The target is a DUF6883 domain-containing protein from Cytophagales.

Target sequence: MRLPPPYLITESKLTGYLLKFRDQDDKSNYLGQAGYTLDNWELLLADLLRLVETNDAVLDKPSVYGQSYQVIGELTGPTGRKLSVKTIWMLDIDEEKTKFITLYPNK

Starting minibinder: QSLDEIYHEFRQLMKEIKKQGKLTREARVAFDDSDDLYLQFKAEFPKMSEKRRREQGEEAENSLKASIALFKRVLAQ

Folding the sequences together gives this model.
Amino acid sequence: MRLPPPYLITESKLTGYLLKFRDQDDKSNYLGQAGYTLDNWELLLADLLRLVETNDAVLDKPSVYGQSYQVIGELTGPTGRKLSVKTIWMLDIDEEKTKFITLYPNK
Amino acid sequence: QSLDEIYHEFRQLMKEIKKQGKLTREARVAFDDSDDLYLQFKAEFPKMSEKRRREQGEEAENSLKASIALFKRVLAQ
């Protein structure tokens, strides 16, 4: 099934989390392999929005406060390198929008 | 009070704000920020070190408590 729009990925999620270097659980070096950087963060935004719009979602983990969903897809970064990612999403409190939570390399 | 119990109160107060028609931009922004920190923490928790679990859990808890205090003030108006 497809997750319903609108999709929310905040700028702070991109520039303050995904693309910001961290000494633990860092995602910026992984995303950097495909050329995503703080300077071009809008490209990652656009590609993640395309990913959720064009790939089916599956149930992730049940929780007492809602259902998270996995959307597995491919990012083709500015360098042309392709990353297979598992993205995690959740419907907002009143189900008016779909929120991006995090991503992992998909093995 | 556990983080999950705090999160439950956080969500219930926002539902009450909306039910009473008292939603403000400030309350919505606070909800989105705290909700994001909690959900990100829960999603990443299995892969975190003990140090990271403690630090991120405290950050999420502090954010939720600040939002709860704001929501209670909004409801008291």

All structures and binding changes here are computed by a structure prediction model, and none is measured.

## Mutant 1: R28F

Problem: Binder R28, on helix 2, forms a salt bridge with target D92 but lies near the target's positive K97. Is R28F predicted to be affinity-enhancing, affinity-reducing or affinity-neutral?

Solution: Affinity-enhancing, so it becomes the parent, the design that new mutants are built on and compared with. F28 only grazes K97, while binder R11 gains salt bridges to target D92 and D94. In this setting, the benefit may come from that rearrangement.

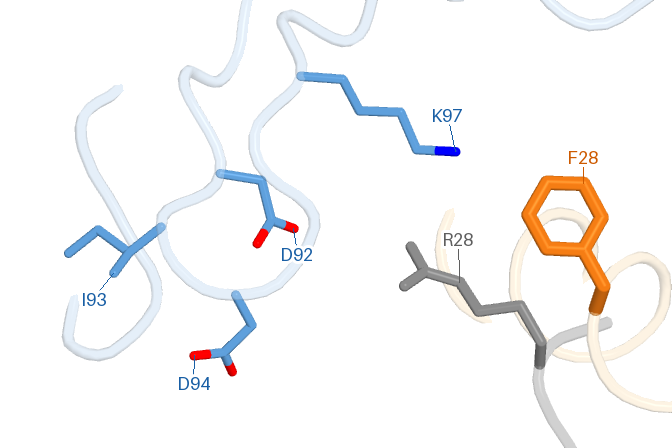
R28F near target D92 and K97, with the old side chain gray, the new one orange and target residues blue. These views use one predicted model apiece and draw its polar contacts as dashes; a bond that most other predictions lack is treated as absent in the text.

## Mutant 2: F31D+E44D

Problem: On helix 2, binder F31 rests against target E95, while E44 hydrogen-bonds to target Y17 and T102 and pairs with target K27. In choosing designs to keep, should we expect F31D+E44D to bind worse than the parent?

Solution: Yes, far worse, and the model cannot place the binder reliably. Aspartate may be too short to reach E44's partners, or unwelcome beside the acidic E95.

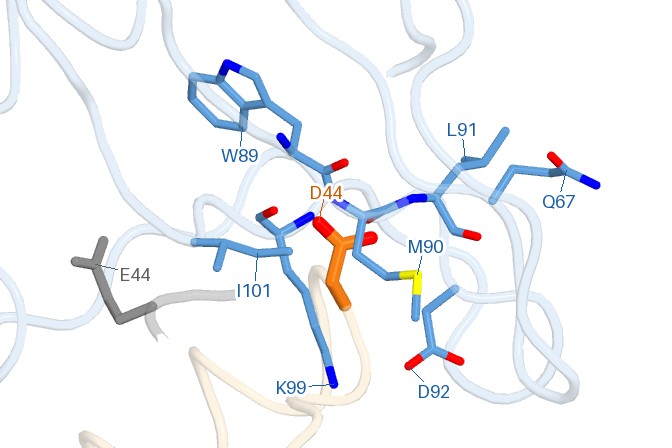
E44D, with the mutant laid onto the parent's pose and target residues including M90, D92, K99 and I101 drawn.

## Mutant 3: R11E+E44L

Problem: Binder R11, on helix 1, lies against target Y65 and pairs with target D92 and D94; E44 holds target Y17, T102 and K27. Hypothetically, would R11E+E44L make predicted binding worse or better?

Solution: Far worse, with no dependable binding mode. Glutamate would face acidic residues, and leucine cannot make E44's polar bonds, so either could be responsible.

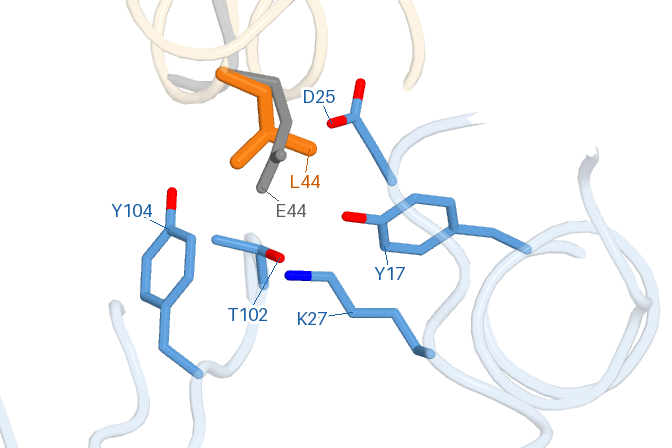
E44L, laid onto the parent's pose, with target Y17, K27, T102 and Y104.

## Mutant 4: D36V

Problem: Binder D36, on helix 2, makes a salt bridge with target K13. Is D36V predicted to bind worse than the parent?

Solution: Yes, it is worse. Valine touches target T10 and K13 but gives up the charge pair. A branched, greasy side chain probably suits this polar spot poorly.

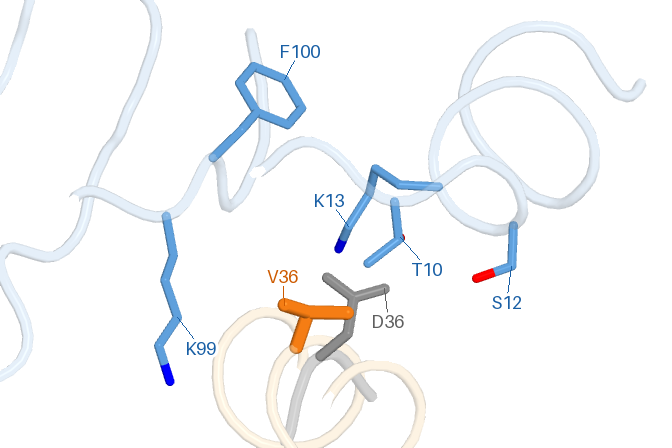
D36V beside target T10, S12 and K13.

## Mutant 5: Q40W+R52K

Problem: Binder Q40, on helix 2, hydrogen-bonds to target K13 and leans on target Y17. On helix 3, R52 touches target Q24, close to target R22. How would you categorise the predicted effect of Q40W+R52K on affinity?

Solution: Affinity-reducing. W40 hydrogen-bonds to Y17 instead of K13, binder E44 loses its bonds to target Y17 and K27, and K52 hardly reaches Q24. The bulky ring may disturb the neighbouring polar network.

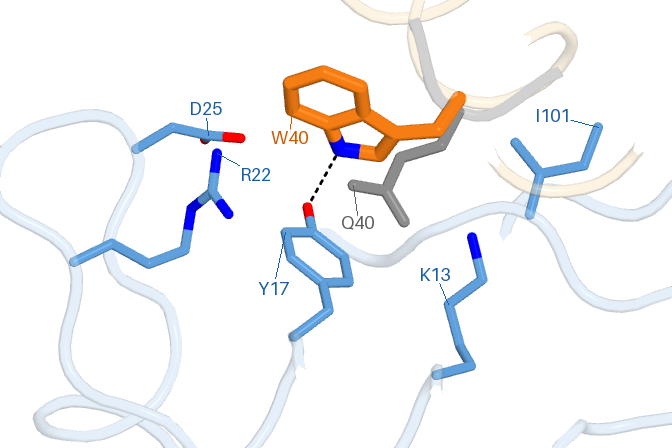
Q40W among target K13, Y17 and I101.

## Mutant 6: K15R+M48L

Problem: Binder K15, on helix 1, pairs with target D94, and the binder's loop residue M48 just brushes target D25. As we decide what to keep, should K15R+M48L be expected to bind worse than the parent?

Solution: No, it should bind better, and both substitutions carry forward. R15 keeps the salt bridge and also reaches target Y65. L48 settles against D25, which gains a hydrogen bond from binder S49, and the backbone of binder A43 bonds to target Y104. A closer fit at either site could explain the gain.

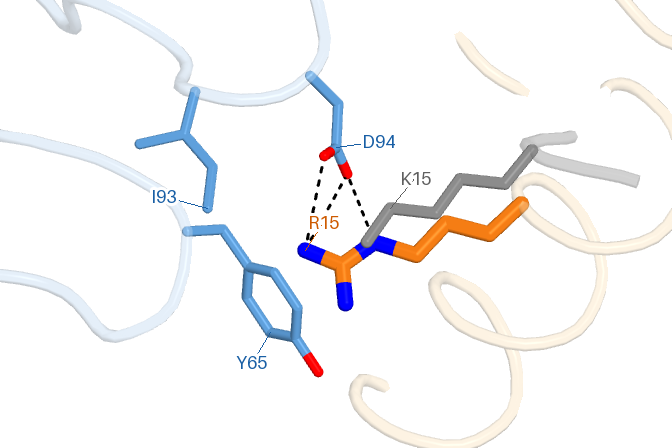
K15R with target Y65, I93 and D94.

## Mutant 7: D36G+R52Q

Problem: Binder D36 pairs with target K13, while R52 now lies along the target's R22–D25 loop, forming a salt bridge with D23. Would D36G+R52Q make modelled binding worse or better?

Solution: Neither, so the parent stays. G36 bonds to K13 through its backbone, binder D33 gains a hydrogen bond to target S12, and Q52 bonds to target Q24. These may offset the lost salt bridges.

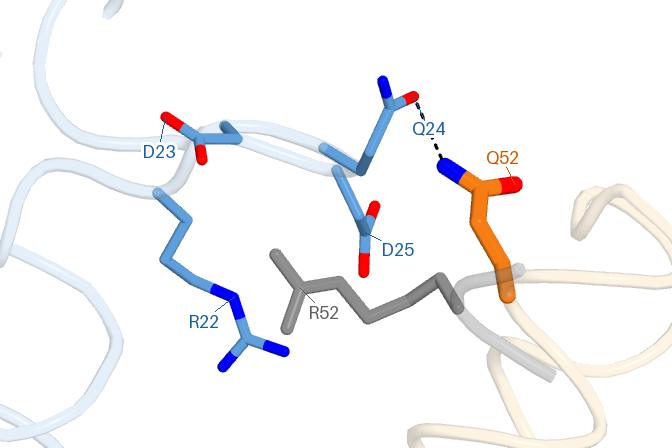
R52Q beside target R22, D23, Q24 and D25.

## Mutant 8: Q40Y+A43M

Problem: On helix 2, binder Q40 contacts target K13 and Y17, and the backbone of A43 hydrogen-bonds to target Y104. Is Q40Y+A43M computed to bind worse than the parent?

Solution: Yes, far worse. Y40 still touches Y17 and M43 meets target I101, but both positions lose their hydrogen bonds. Binder L39 also leaves target M90, and E44 loses target K27. Together, the larger side chains may unseat the helix.

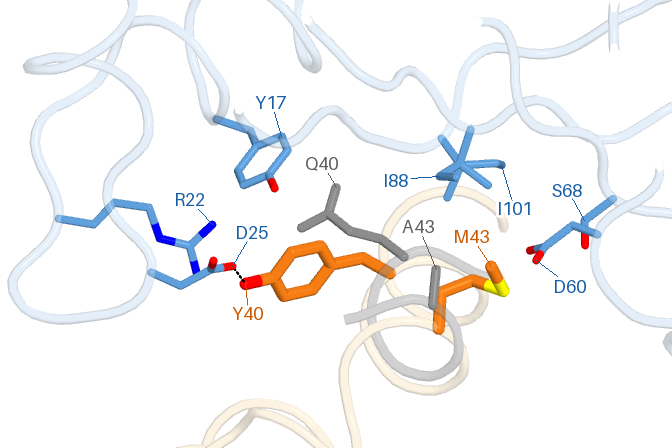
Q40Y+A43M with target residues including Y17, I88 and I101.

## Mutant 9: R11A+A43T

Problem: Binder R11 engages target Y65, D92 and D94, and A43 has its backbone bond to target Y104. Is R11A+A43T expected to enhance affinity, reduce it or leave it unchanged?

Solution: Reduce it. A11 makes no lasting contact, and binder H8 and R15 lose their hold on Y65. T43 trades the backbone bond for contact with target I88 and I101. A looser helix 1 is a plausible cause, though threonine may contribute.

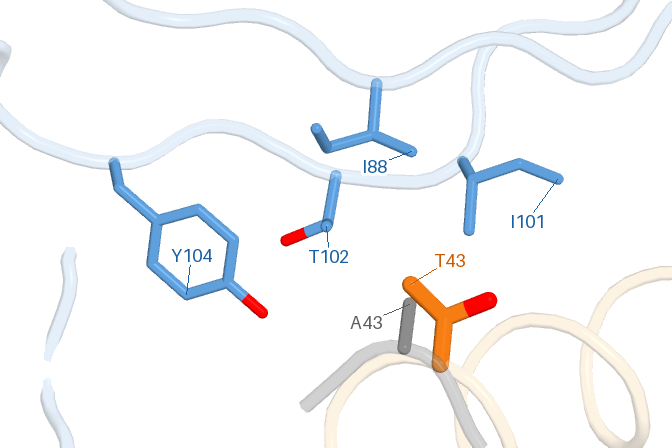
A43T near target I88, I101, T102 and Y104.

## Mutant 10: R52E+A66S

Problem: On helix 3, binder R52 pairs with target D23, while A66 has no stable contact with the target. When sorting candidates, should we expect R52E+A66S to bind worse than the parent?

Solution: Yes, worse. E52 touches only target Q24, binder S49 loses its bond to target D25, and S66 stays out of contact. A loop carrying D23 and D25 probably disfavors another negative charge here.

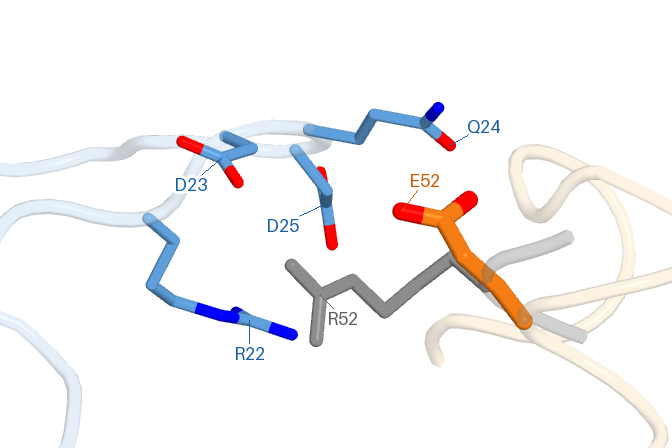
R52E beside target R22, D23, Q24 and D25.

## Mutant 11: D35N+K51N

Problem: Binder D35, on helix 2, pairs with target K99 but sits near the target's acidic D92. On helix 3, K51 pairs with target D23 and touches target Q24. Hypothetically, would D35N+K51N worsen or improve predicted binding?

Solution: Neither, and the parent is retained. N35 only skims D92, as N51 does Q24. The lost salt bridges may be worth little, or relief from repulsion by D92 may compensate.

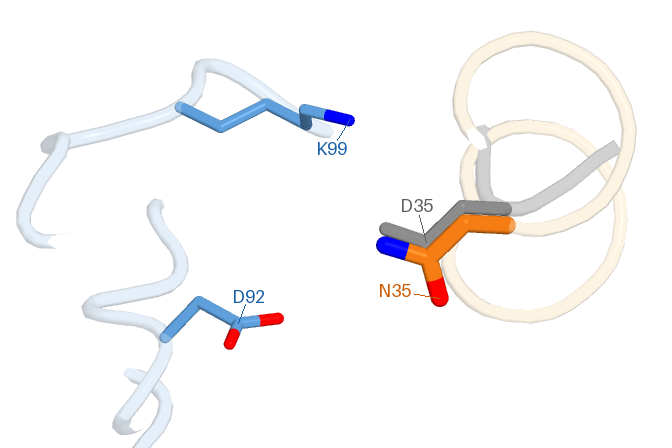
D35N with target D92 and K99.

## Mutant 12: D36G+A43I

Problem: Binder D36 has its salt bridge to target K13, and A43 its backbone bond to target Y104. Is D36G+A43I predicted to bind worse than the parent?

Solution: No, it is better and becomes the parent. The G36 backbone again bonds to K13, and binder D33 to target S12, while I43 exchanges the Y104 bond for nonpolar contact with target I101. Glycine may let the helix sit closer, but it also appears in the neutral mutant 7, so neither substitution earns sole credit.

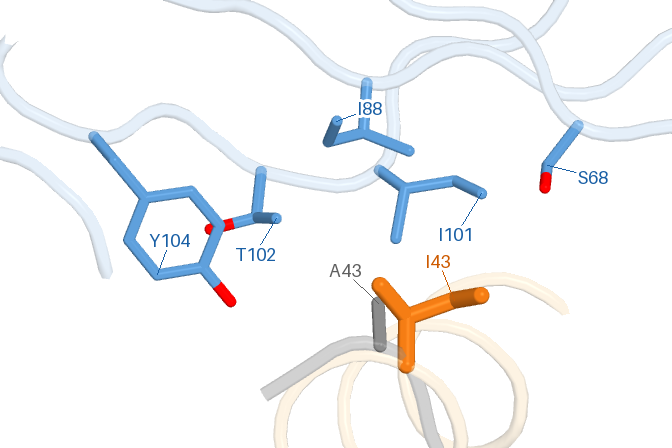
A43I among target I88, I101 and Y104.

## Mutant 13: K47I+S49T

Problem: Binder K47, at the end of helix 2, lies against target Y104 near target K86. In the following loop, S49 hydrogen-bonds to target Q24 and D25. Is the computed effect of K47I+S49T affinity-enhancing, affinity-reducing or affinity-neutral?

Solution: Affinity-reducing. I47 keeps Y104 and T49 keeps Q24, but the bonds to D25 vanish, and binder R52 no longer rests on target R22 and D25. Threonine's extra methyl may spoil the fit between the loops, though its effect is not isolated.

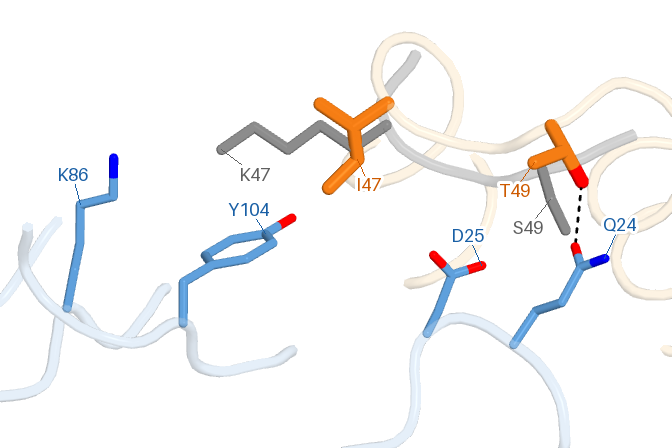
K47I+S49T with target Q24, D25, K86 and Y104.

## Mutant 14: R52E+Q56R

Problem: On helix 3, binder R52 lies against target R22, Q24 and D25, and Q56 just grazes R22. For our shortlist, should R52E+Q56R be expected to bind worse than the parent?

Solution: Yes, worse. E52 retains only Q24, and R56 scarcely meets D25. Binder Q40 gains contacts, but G36 and E44 lose hydrogen bonds to target K13 and Y17, respectively. As in mutant 10, glutamate beside the acidic loop is the likely liability.

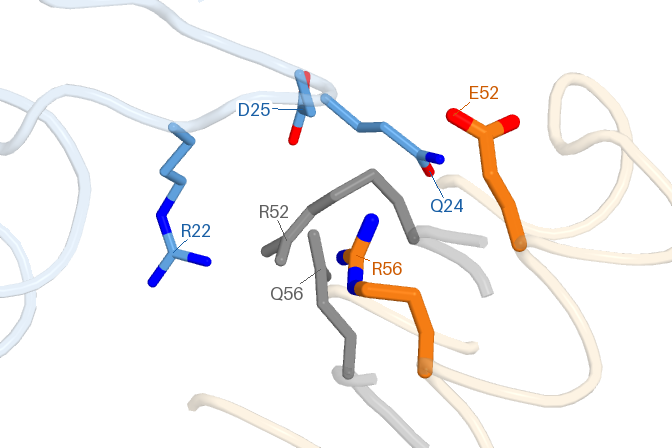
R52E+Q56R near target R22, Q24 and D25.

## Mutant 15: R11M+E44M

Problem: Binder R11 pairs with target D92 and D94, and E44 bonds to target Y17, T102 and K27. Would R11M+E44M make modelled binding worse or better?

Solution: Far worse, and the model finds no convincing placement. Methionine offers length without charge, which suggests that filling space is not enough at one or both positions.

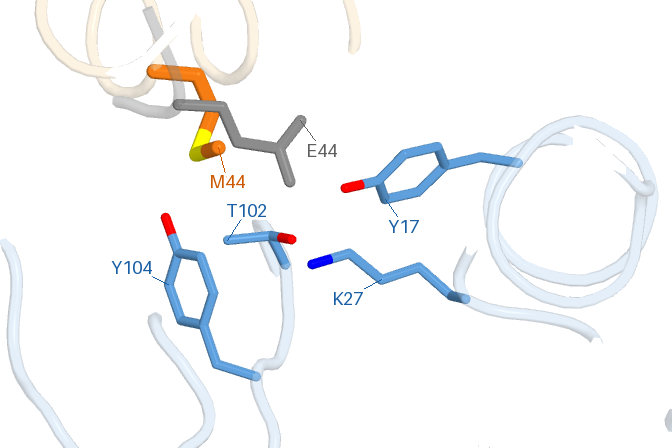
E44M with target Y17, K27, T102 and Y104.

## Mutant 16: D35Y+E44M

Problem: Binder D35 pairs with target K99, and E44 sits among target Y17, K27 and T102. Is D35Y+E44M predicted to bind worse than the parent?

Solution: Yes, far worse, again without a reliable pose. Every mutant replacing E44 has fared this way, whatever the partner substitution. That points to the glutamate, although it is never changed alone and tyrosine could add its own penalty.

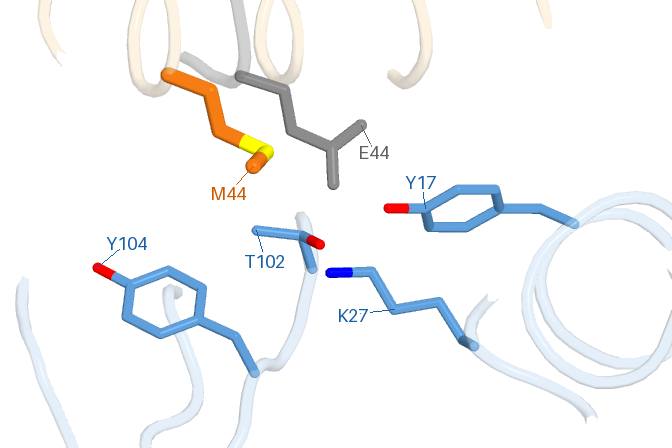
E44M alongside target Y17, K27, T102 and Y104.

## Mutant 17: F31E+Q40L

Problem: Binder F31 rests on target E95, while Q40 bonds to target K13 and touches target Y17. How would you categorise the predicted affinity change for F31E+Q40L?

Solution: Strongly affinity-reducing, with a pose too uncertain to read contacts from. Glutamate may be repelled by E95, and leucine's side chain cannot hydrogen-bond to K13.

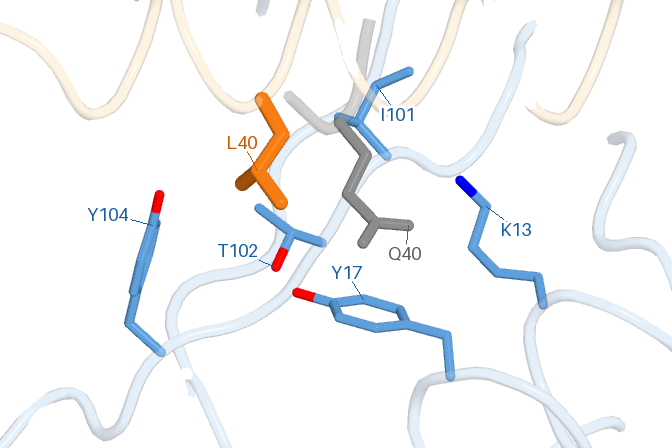
Q40L with target residues including K13, Y17 and I101.

## Mutant 18: M14F+R52G

Problem: Binder M14, on helix 1, has no consistent target contact, while R52 lies against target R22, Q24 and D25. In deciding what to keep, should we expect M14F+R52G to bind worse than the parent?

Solution: No, it should bind better, and it becomes the parent. F14 reaches target E95, G52 only brushes D25, and binder E44 adds a hydrogen bond and packing with target Y104. The new ring, or the removal of a positive charge beside R22, may be helping.

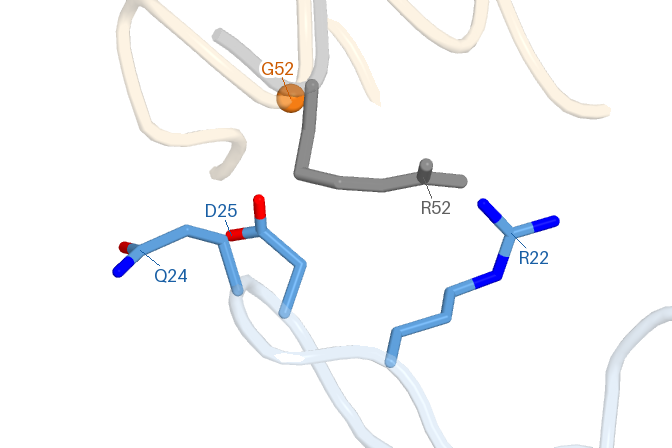
R52G beside target R22, Q24 and D25.

## Mutant 19: F28R+I43A

Problem: On helix 2, binder F28 makes slight contact with target K97, and I43 leans on target I101. Hypothetically, would F28R+I43A, which restores both starting residues, make predicted binding worse or better?

Solution: Better, and both are kept. A43 regains its backbone bond to target Y104. R28 is again near K97, but now pairs with target E95 rather than target D92, while binder F14 loses its E95 contact. Arginine may suit this changed setting, or alanine may outweigh its cost.

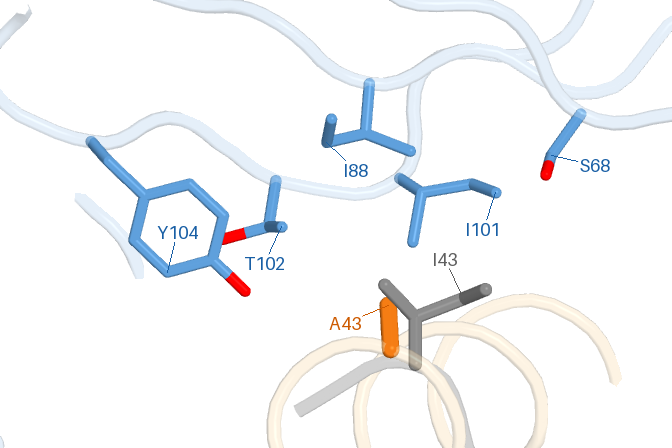
I43A near target I88, I101, T102 and Y104.

## The final design

Mutant 19 ranks highest overall and is predicted to bind far better than the start, from which it differs by M14F+K15R+D36G+M48L+R52G.

Final sequence: QSLDEIYHEFRQLFREIKKQGKLTREARVAFDDSDGLYLQFKAEFPKLSEKGRREQGEEAENSLKASIALFKRVLAQ

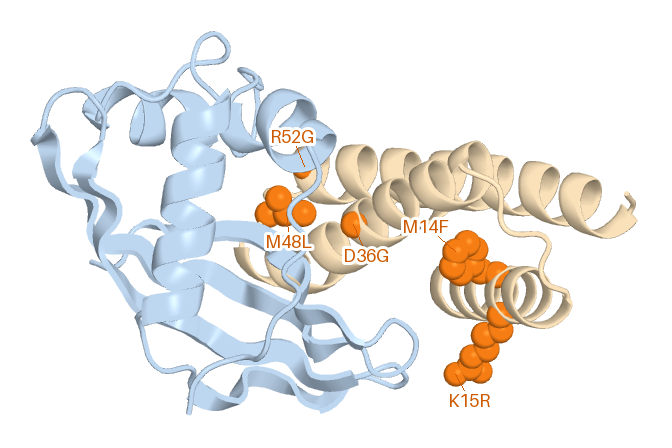
The final complex, with the target pale blue, the binder pale orange and side chains that differ from the start as orange spheres.

## What this target wants

The predictions most consistently favor glutamate at binder position 44, bonding to target Y17, K27, T102 and Y104. They also favor arginines at binder positions 11 and 15, facing target Y65 and the acidic D92–D94 patch. Along helix 2, the best designs keep F31 against target E95, L39 on target M90 and I101, and Q40 bonded to target K13, with backbone hydrogen bonds from G36 and, in the final design, A43. In the binder's loop, L48 and S49 suit target D25 and Q24.

The predictions disfavor replacing binder R11 or E44, acids at positions 31 and 52, valine at 36, and aromatic or greasy residues at 40. Preferences at 28 and 43 appear to depend on the surrounding sequence. Most substitutions come in pairs, so these single-position lessons remain inferences.